The target is a DUF2945 domain-containing protein from Nocardia, and the sequence shown may be one domain of it. The binder is an antibody Fv, a paired VH and VL.

Target: MFDKLAVGDSVAWWADSHGRGVEAHDPKAVLRSGRVVSVHHHPTEPNRVVACLVECRAPAAGVYIATIRPDQGHQPTVLTRADDH

Starting binder: VH: QVQLVQSGAEVKKPGASVKVSCKASGYTDDIYYISWVRQAPGQGIEWMGWIIHDIGRTNYAQKVQGRVTMTTDRSTSTAYMDLRSLRSDDTAVYYCARGVGDGGDAVIYRGGMDVWGQGTTVTVSS VL: DVVMTQSPLSLPVTLGQPASISCRSSQSLLDSDGDTYLNWFQQRPGQSPRRLIYKLSNRDSGVPDRFSGSGSGTDFTLKISRVEAEDVGFYYCMQNYDPRFTFGGGTKVEIK

Predicted structure:
């Protein structure tokens, strides 16, 4: 899933209160969402995504940047592709 | 281990501009922000703004909004702070400081300023 | 912007005795994630600032355990359990809850 993410995609993922990735049915799960603003690849494995920066909006915090990572258990789902028609 | 090395001291006249550089070394991941602060002689620390290194997104303190531009060069791992229309009260030591997220999906600036540069003295005098 | 108010401005201390520095924020720094985004920095004479404490009470690597941070969402304390000569300098609280960071005015710690 991470290796298919592109800048401009709208994504969602489930995280606990400390921001670690969890399954949707986890009692601690909170839905997070935003728009991908950068994609970071492993320095020697160019197809392996190691992190994405995501621009998010929350009622109290306003606009902010979050980081999602496979090694933190995040499992993003693409809601809308940047280049969808 | 990450180090931040800043450019050397500058002496400027009022009305000029200054551009301070901050090079990150010993680092292989460009997921971080660079915060800039300054400290006038005998004064406390004043935050000027931050820039997210890889995407160039900035947030500036209100007091310097309109006079400051922060940029990055990802190819050299270098951040820049350009302060224009200098006044004598811009005389200060300017510091850069790095921050990263502290795990999870944390907001990137919430990982605050764990590595600091050595400082750059900017003197503005007639 | 969040206003950070430190006290005292100057703190003369005796070697080996405890010291306490207060910081207050104009709004809560406690986030819904359970963390409080309040940091403490030390600046020794002639040096760059150094982070001591992050997220209210977490000591950075290499920071002696005589330093501790505590507080509520708006009222914070840095404690030094036994002051040493190397602790002389300025101490600053700083909030990074809001994306526009703000520092307290600083506290000068000096030996009597």
């Amino acid at each position: 899933m991470f290796d298919k993410l592109a800048v401009g995609d709208s994504v969602a993922w489930w995280a606990d209160s400390h921001g670690r990735g969890v399954e949707a049915h986890d009692p601690k799960a909170v839905l997070r969402s935003g728009r991908v603003v950068s994609v970071h690849h492993h320095p020697t494995e160019p197809n392996r995504v190691v992190a994405c920066l995501v621009e998010c909006r929350a009622p109290a915090a306003g606009v902010y940047i979050a980081t999602i990572r496979p090694d933190q258990g995040h499992q993003p789902t693409v809601l809308t592709r940047a280049d969808d028609h | 281990q990450v180090q931040l090395v800043q450019s050397g001291a500058e002496v400027k006249k009022p009305g000029a501009s200054v551009k301070v550089s901050c090079k990150a070394s010993g680092y292989t991941d460009d997921i971080y922000y660079i915060s800039w602060v300054r400290q006038a002689p005998g004064q406390g620390i004043e935050w000027m703004g931050w820039i997210i290194h890889d995407i160039g997104r900035t947030n500036y303190a209100q007091k310097v909004q309109g006079r400051v531009t922060m940029t990055t060069d990802r190819s050299t791992s270098t951040a820049y702070m350009d302060l224009r229309s200098l006044r004598s009260d811009d005389t200060a030591v300017y510091y850069c400081a790095r921050g990263v997220g502290d795990g999870g999906d944390a907001v990137i600036y919430r990982g605050g300023m764990d590595v600091w540069g050595q400082g750059t003295t900017v003197t503005v005098s007639s | 912007d969040v206003v950070m108010t430190q006290s005292p401005l100057s703190l003369p201390v005796t070697l080996g005795q405890p010291a306490s520095i207060s910081c207050r924020s104009s709004q809560s720094l406690l986030d819904s994630d359970g963390d409080t985004y309040l940091n403490w920095f030390q600046q020794r004479p002639g040096q760059s600032p150094r982070r001591l404490i992050y997220k209210l009470s977490n000591r950075d690597s290499g920071v002696p355990d005589r330093f501790s941070g505590s507080g509520s969402g708006t009222d914070f304390t840095l404690k030094i359990s036994r002051v040493e000569a190397e602790d002389v300098g300025f101490y600053y609280c700083m909030q990074n809850y809001d994306p526009r960071f703000t520092f307290g005015g600083g506290t000068k710690v000096e030996i009597k």

Structures and outcomes alike are computed, not measured: each effect comes from comparing how a structure-prediction model rates the interface before and after a change.

## Round 1: VH D105→S with A106→P

Both changes fall in CDR-H3 (numbering is sequential along each chain). In the template, the starting design, VH D105 forms a salt bridge with R32 of the target, hydrogen-bonds to W13, pairs backbone to backbone with G19, and packs against W13, G19 and H74. Its neighbour A106 makes only light contact with target residues I65, A66 and T67.

According to the prediction, the pair makes the binder worse at holding the target. The template stands. Neither new residue is placed with confidence, so the model shows no replacement contacts. One likely factor is charge: serine has none to offer R32.

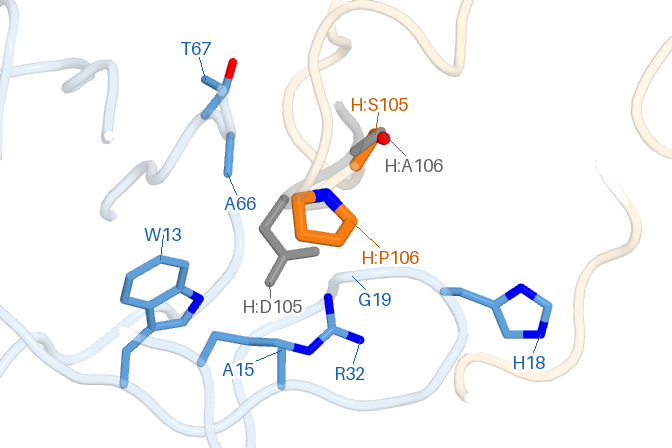
VH D105→S and A106→P, with the old side chains in gray, the new ones in orange and target residues in blue, including W13, G19 and R32. The close-ups each come from a single predicted structure, whose polar contacts are dashed; the text counts only contacts that most of the models share.

## Round 2: VH Y27→L, I31→P and G101→L

The first two changes are in CDR-H1, the third in CDR-H3. In the template, VH I31 packs against H40 and L53 of the target, while Y27 and G101 have no lasting contact with it.

The triple variant's predicted affinity probably rises above the running best, and all three changes are carried forward. The modelled pose shifts. VH P31 now reaches target A51 as well as H40 and L53, L27 lies lightly against P43 and T44, and L101 packs on L53 while its backbone hydrogen-bonds to R69. Unchanged VH residues gain too: D30 forms a salt bridge with R69, D102 a backbone hydrogen bond to Q72, and G104 a backbone pairing with T67. V107 loses its contact with Y64. A plausible contribution is the greasy leucine at 101, which suits L53, but the three effects cannot be separated.

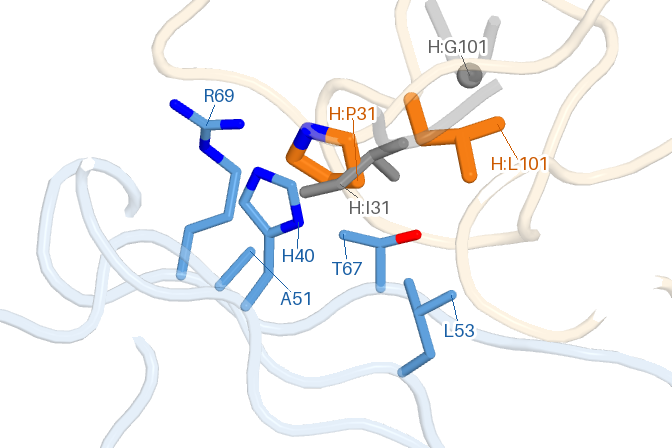
VH I31→P and G101→L beside target residues H40, A51, L53, T67 and R69.

## Round 3: VH A106→Y with V107→D

In the new template, VH A106 pairs backbone to backbone with I65 of the target and packs against it. V107, next along CDR-H3, has no steady target contact.

A quick pass on this pair: it is predicted to help binding, and both changes join the template. VH Y106 packs against target A61 and Y64 in place of the I65 contacts. D107 hydrogen-bonds to T67 and rests against it, and the unchanged D105 now also packs on R32. The larger aromatic ring at 106 and the polar group at 107 probably both find use here, though neither is tested alone.

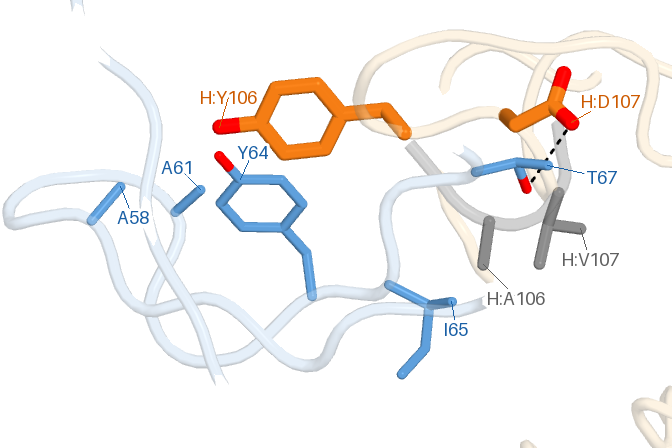
VH A106→Y and V107→D, the old binder laid onto the new pose, near target residues A61, Y64, I65 and T67.

## Round 4: VH D105→E, Y106→F and I108→P

In the template, VH D105 holds its salt bridge with target R32 and packs against R32 and Y64. Y106 packs against A61 and Y64, and I108 has no steady contact.

According to the prediction, this trio makes the binder worse at holding the target, so the template is unchanged. The contacts do not explain why. VH E105 keeps the salt bridge and packing and adds a hydrogen bond to target Y64, F106 keeps both of its partners, and P108 grazes I65.

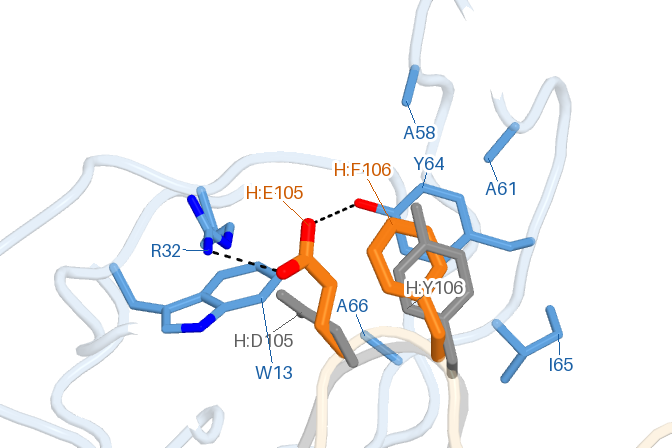
VH D105→E and Y106→F near target residues R32, A61 and Y64.

## Round 5: VH I55→M with D102→E

VH I55, in CDR-H2, packs against V37, S38, L53 and I65 of the target. D102, in CDR-H3, lies lightly against R69 and Q72.

The double variant's predicted affinity probably sinks far below the running best, and neither change is kept. VH M55 retains only I65 of its four partners, and E102 makes slight contact with T67 and R69. Elsewhere, VH D54 loses its hydrogen bond to S38, and D107 loses its contacts with T67. Methionine is still hydrophobic but longer and unbranched, so shape may matter at 55 as well as greasiness. The share owed to E102 is unknown.

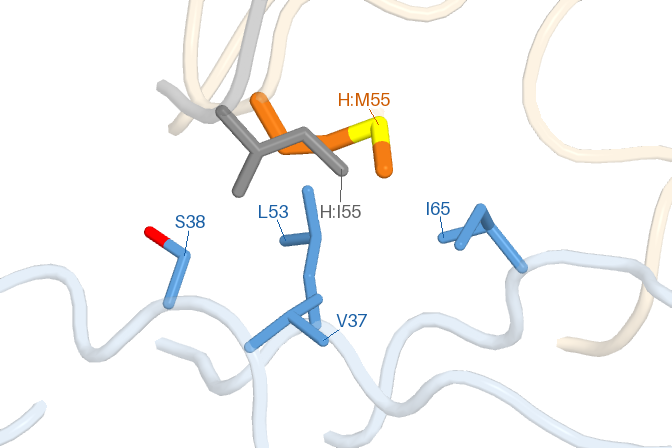
VH I55→M against target residues V37, S38, L53 and I65.

## Round 6: VH L27→S with D30→Y

Both residues are in CDR-H1. VH L27 touches T44 of the target lightly, and D30 forms the salt bridge with R69.

A quick pass on this pair: it is predicted to hurt binding, and the template stays as it was. VH Y30 is far from idle, packing against target V50, R69 and D71 and hydrogen-bonding to D71. S27 only brushes P43. VH D102 and G103 gain hydrogen bonds to Q72, but D29 loses its packing on H42, D54 its packing on H40, and D107 its hydrogen bond to T67. Tyrosine cannot replace aspartate's negative charge opposite R69, which may be part of the cost.

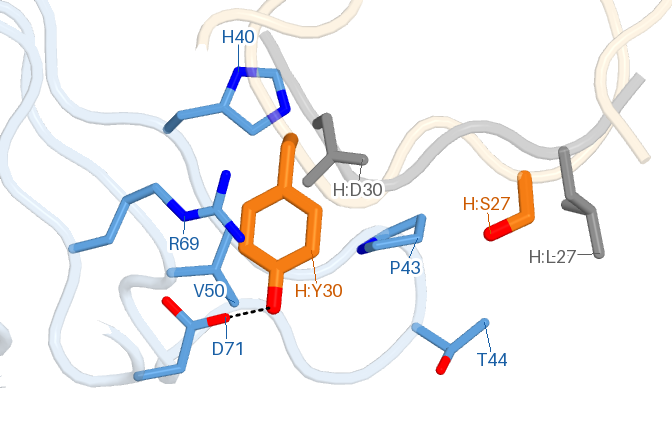
VH D30→Y and L27→S near target residues P43, T44, R69 and D71.

## Round 7: VH D102→Q with D105→I

VH D102 makes slight contact with R69 and Q72 of the target. D105 again supplies the salt bridge to R32 and packs against R32 and Y64.

According to the prediction, the pair makes the binder much worse at holding the target, and the template is retained. VH I105 still packs against target G19 and R32, but without a salt bridge, and Q102 lies lightly near T67 and Q72. VH I55 loses its packing on L53, and D107 its packing on T67. An uncharged isoleucine leaves R32 without its acidic partner, a likely contributor.

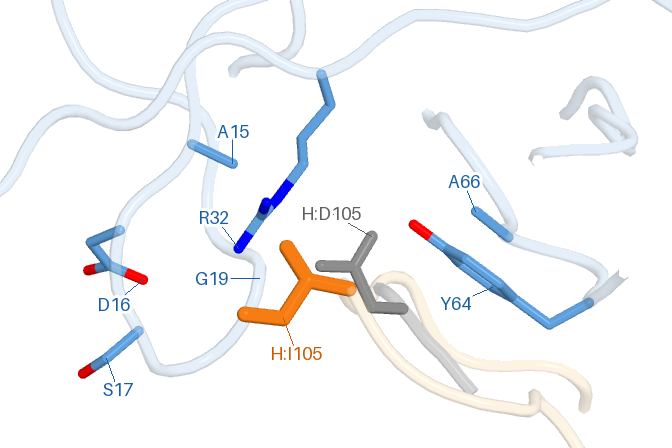
VH D105→I near target residues G19, R32 and Y64.

## Round 8: VH D105→E with VL D33→G

This round pairs a CDR-H3 change with one in CDR-L1. VH D105 has the contacts just described, with R32 and Y64 of the target. VL D33 hydrogen-bonds to H18 through its backbone.

The double variant's predicted affinity probably sinks below the running best, and neither change is adopted. VL G33 keeps the backbone hydrogen bond to H18. VH E105 is left with faint contact to target G19 and R32, and the salt bridge is gone. Glutamate has the right charge but a longer side chain, which may suit this spot less well, although it kept the salt bridge in round 4.

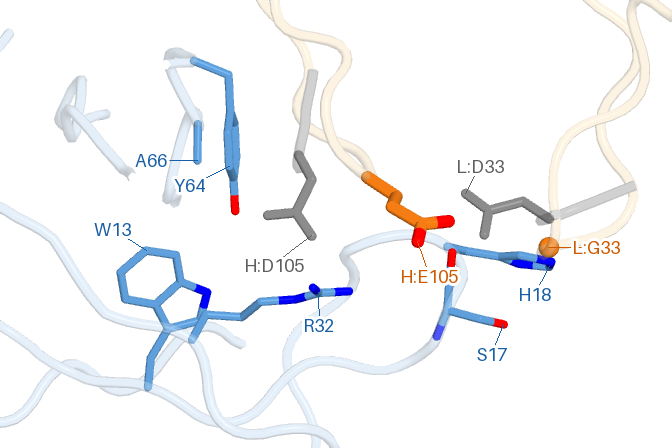
VH D105→E and VL D33→G near target residues H18, R32 and Y64.

## Round 9: VH I55→T with L101→P

VH I55 packs against V37, S38, L53 and I65 of the target. L101 packs against L53 and hydrogen-bonds to R69 through its backbone.

A quick pass on this pair: it is predicted to hurt binding badly, and the template stands. The model places neither new residue with confidence. Both changes remove hydrophobic bulk near target L53, which probably matters, but the round cannot say which costs more.

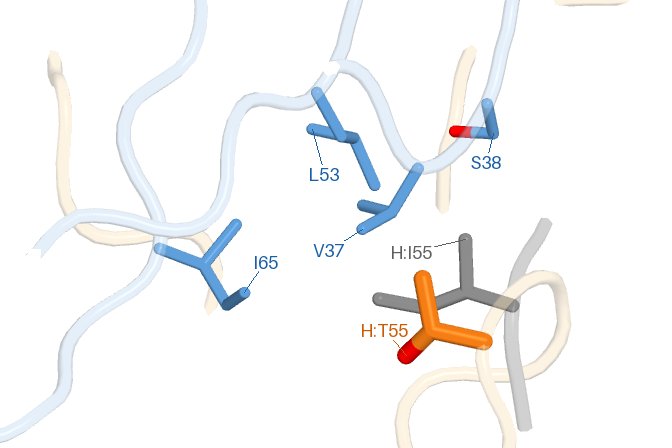
VH I55→T against target residues V37, S38, L53 and I65.

## Round 10: VH D29→E with Y106→F

VH D29, in CDR-H1, packs against H42 and P43 of the target. Y106, in CDR-H3, packs against A61 and Y64.

According to the prediction, the pair makes the binder better at holding the target, and both changes enter the template. VH E29 keeps the packing on H42 and P43 and adds a hydrogen bond to H42, plus one from its backbone to H40. F106 gives up its side-chain packing for a backbone pairing with I65, and D107 loses its packing on T67. Glutamate's extra length probably helps it reach H42, though F106 may share the credit.

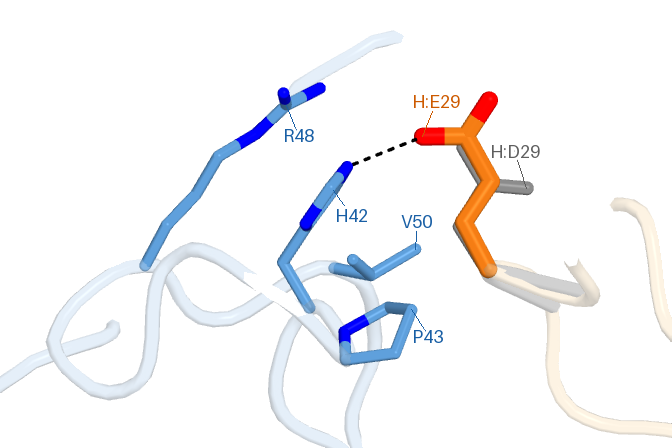
VH D29→E near target residues H42, P43, R48 and V50.

## Round 11: VH F106→W with VL D33→Q and Y37→Q

VH F106 pairs with I65 of the target through its backbone. In CDR-L1, VL D33 packs against H18, while Y37 has no steady contact.

The triple variant's predicted affinity probably sinks below the running best, and the template is kept. VL Q33 actually gains hydrogen bonds to H18 while keeping its packing, and Q37 still touches nothing steadily. VH W106 loses the backbone pairing and only skims target Y64 and I65, and D105 loses its packing on Y64, though L27 now packs on T44. The bulk of tryptophan may be poorly accommodated at 106.

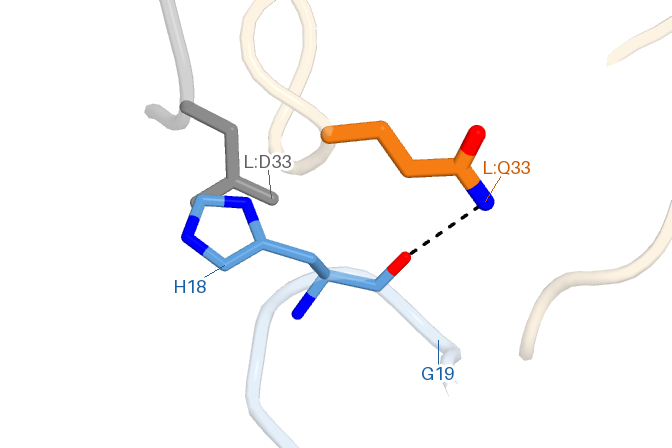
VL D33→Q beside target residues H18 and G19, the old binder laid onto the new pose.

## Round 12: VH D102→R with F106→Y

VH D102 hydrogen-bonds to Q72 of the target through its backbone, and F106 pairs with I65 through its own.

A quick pass on this pair: it is predicted to be binding-neutral, and the template is not replaced. VH R102 loses that hydrogen bond and lies lightly near target R69 and Q72. Y106 trades the backbone pairing for packing against A61 and Y64. These gains and losses may simply offset each other.

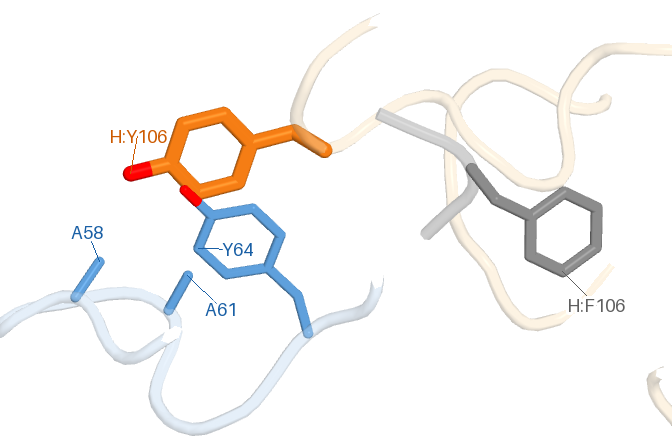
VH F106→Y near target residues A58, A61 and Y64, the old binder laid onto the new pose.

## Round 13: VH E29→G, D102→R and F106→Y

The previous pair returns with a third change. VH E29 hydrogen-bonds to H42 of the target, packs against H42 and P43, and hydrogen-bonds to H40 through its backbone. D102 and F106 are as in round 12.

According to the prediction, the trio makes the binder much worse at holding the target, and the template remains. VH G29 keeps only loose contact around target H40, H41, P43 and V50. R102 makes a backbone hydrogen bond to R69, while Y106 has no steady contact. VH L27, I52 and D54 lose contacts with P43, I65 and S38 respectively. As the other two changes were neutral together, the drop points to E29→G: glycine has no side chain to reach H42.

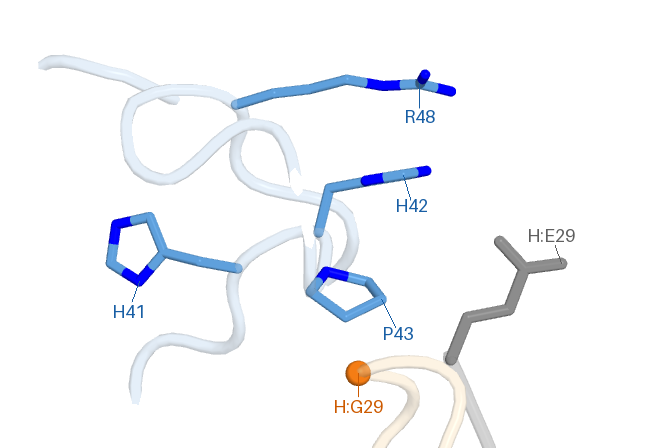
VH E29→G near target residues H41, H42, P43 and R48.

## Round 14: VH E29→G with I108→P

VH E29 has the same contacts with H40, H42 and P43 of the target. I108, in CDR-H3, has none that last.

The double variant's predicted affinity probably sinks below the running best, and neither change is kept. VH G29 again loses the hydrogen bonds and firm packing, and P108 gains nothing steady. L27, D54 and D105 lose contacts with target P43, S38 and Y64. The missing glutamate side chain is again the likeliest reason, but proline's part is unresolved.

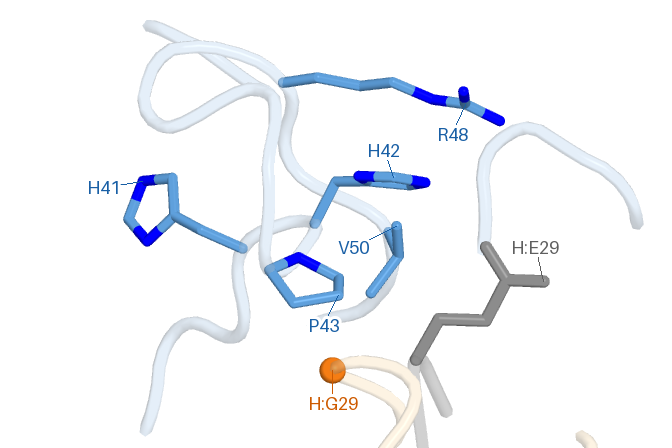
VH E29→G near target residues H42, P43, R48 and V50.

## Round 15: VH E29→G, F106→Y and I108→P

VH E29 and I108 start as in round 14, and F106 has its backbone pairing with I65 of the target.

A quick pass on this trio: it is predicted to hurt binding, and the template stays. VH G29 has the same loose contacts as before, Y106 lies lightly against target Y64 and I65, and P108 grazes I65. The losses at L27, D54 and D105 recur. The result fits a need for the side chain at 29, without isolating it.

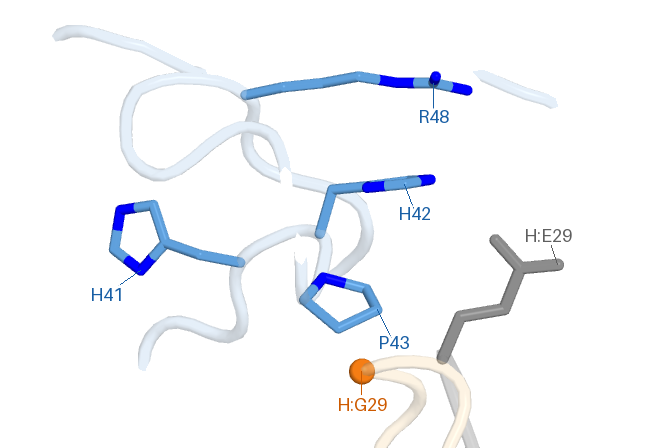
VH E29→G near target residues H41, H42, P43 and R48.

## What this target wants from a binder

The overall best is the design from round 10, predicted to be far better than the start. Its modelled interface carries only moderate confidence.

Final binder: VH: QVQLVQSGAEVKKPGASVKVSCKASGLTEDPYYISWVRQAPGQGIEWMGWIIHDIGRTNYAQKVQGRVTMTTDRSTSTAYMDLRSLRSDDTAVYYCARGVLDGGDFDIYRGGMDVWGQGTTVTVSS VL: DVVMTQSPLSLPVTLGQPASISCRSSQSLLDSDGDTYLNWFQQRPGQSPRRLIYKLSNRDSGVPDRFSGSGSGTDFTLKISRVEAEDVGFYYCMQNYDPRFTFGGGTKVEIK

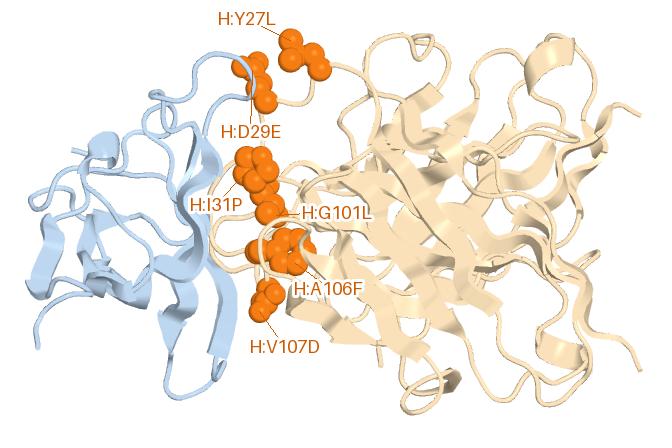
The whole final complex, with the target in pale blue, the binder in pale orange and the side chains that differ from the start as orange spheres.

The predicted interface rests mostly on VH. At 29, the predictions favor glutamate, which reaches H42 of the target; glycine loses in all three of its rounds, and this is the best-isolated lesson. At 30, an acid suits R69. At 105, aspartate facing R32 is favored: serine, isoleucine and glutamate all appear in losing combinations, so charge alone does not seem sufficient.

Hydrophobic side chains suit the patch around V37, L53 and I65. Isoleucine at VH 55 is favored over methionine or threonine, and leucine at 101 over proline, though always in mixed changes. Leucine at 27 and proline at 31 arrived with a winning set and remain unseparated.

VH 106 accepts phenylalanine or tyrosine, while tryptophan appears only in a losing round. Position 102 seems to tolerate arginine. Proline at 108 is best avoided for now, since it appears only in losing rounds, never alone. VL D33 touches H18, but its importance is unsettled.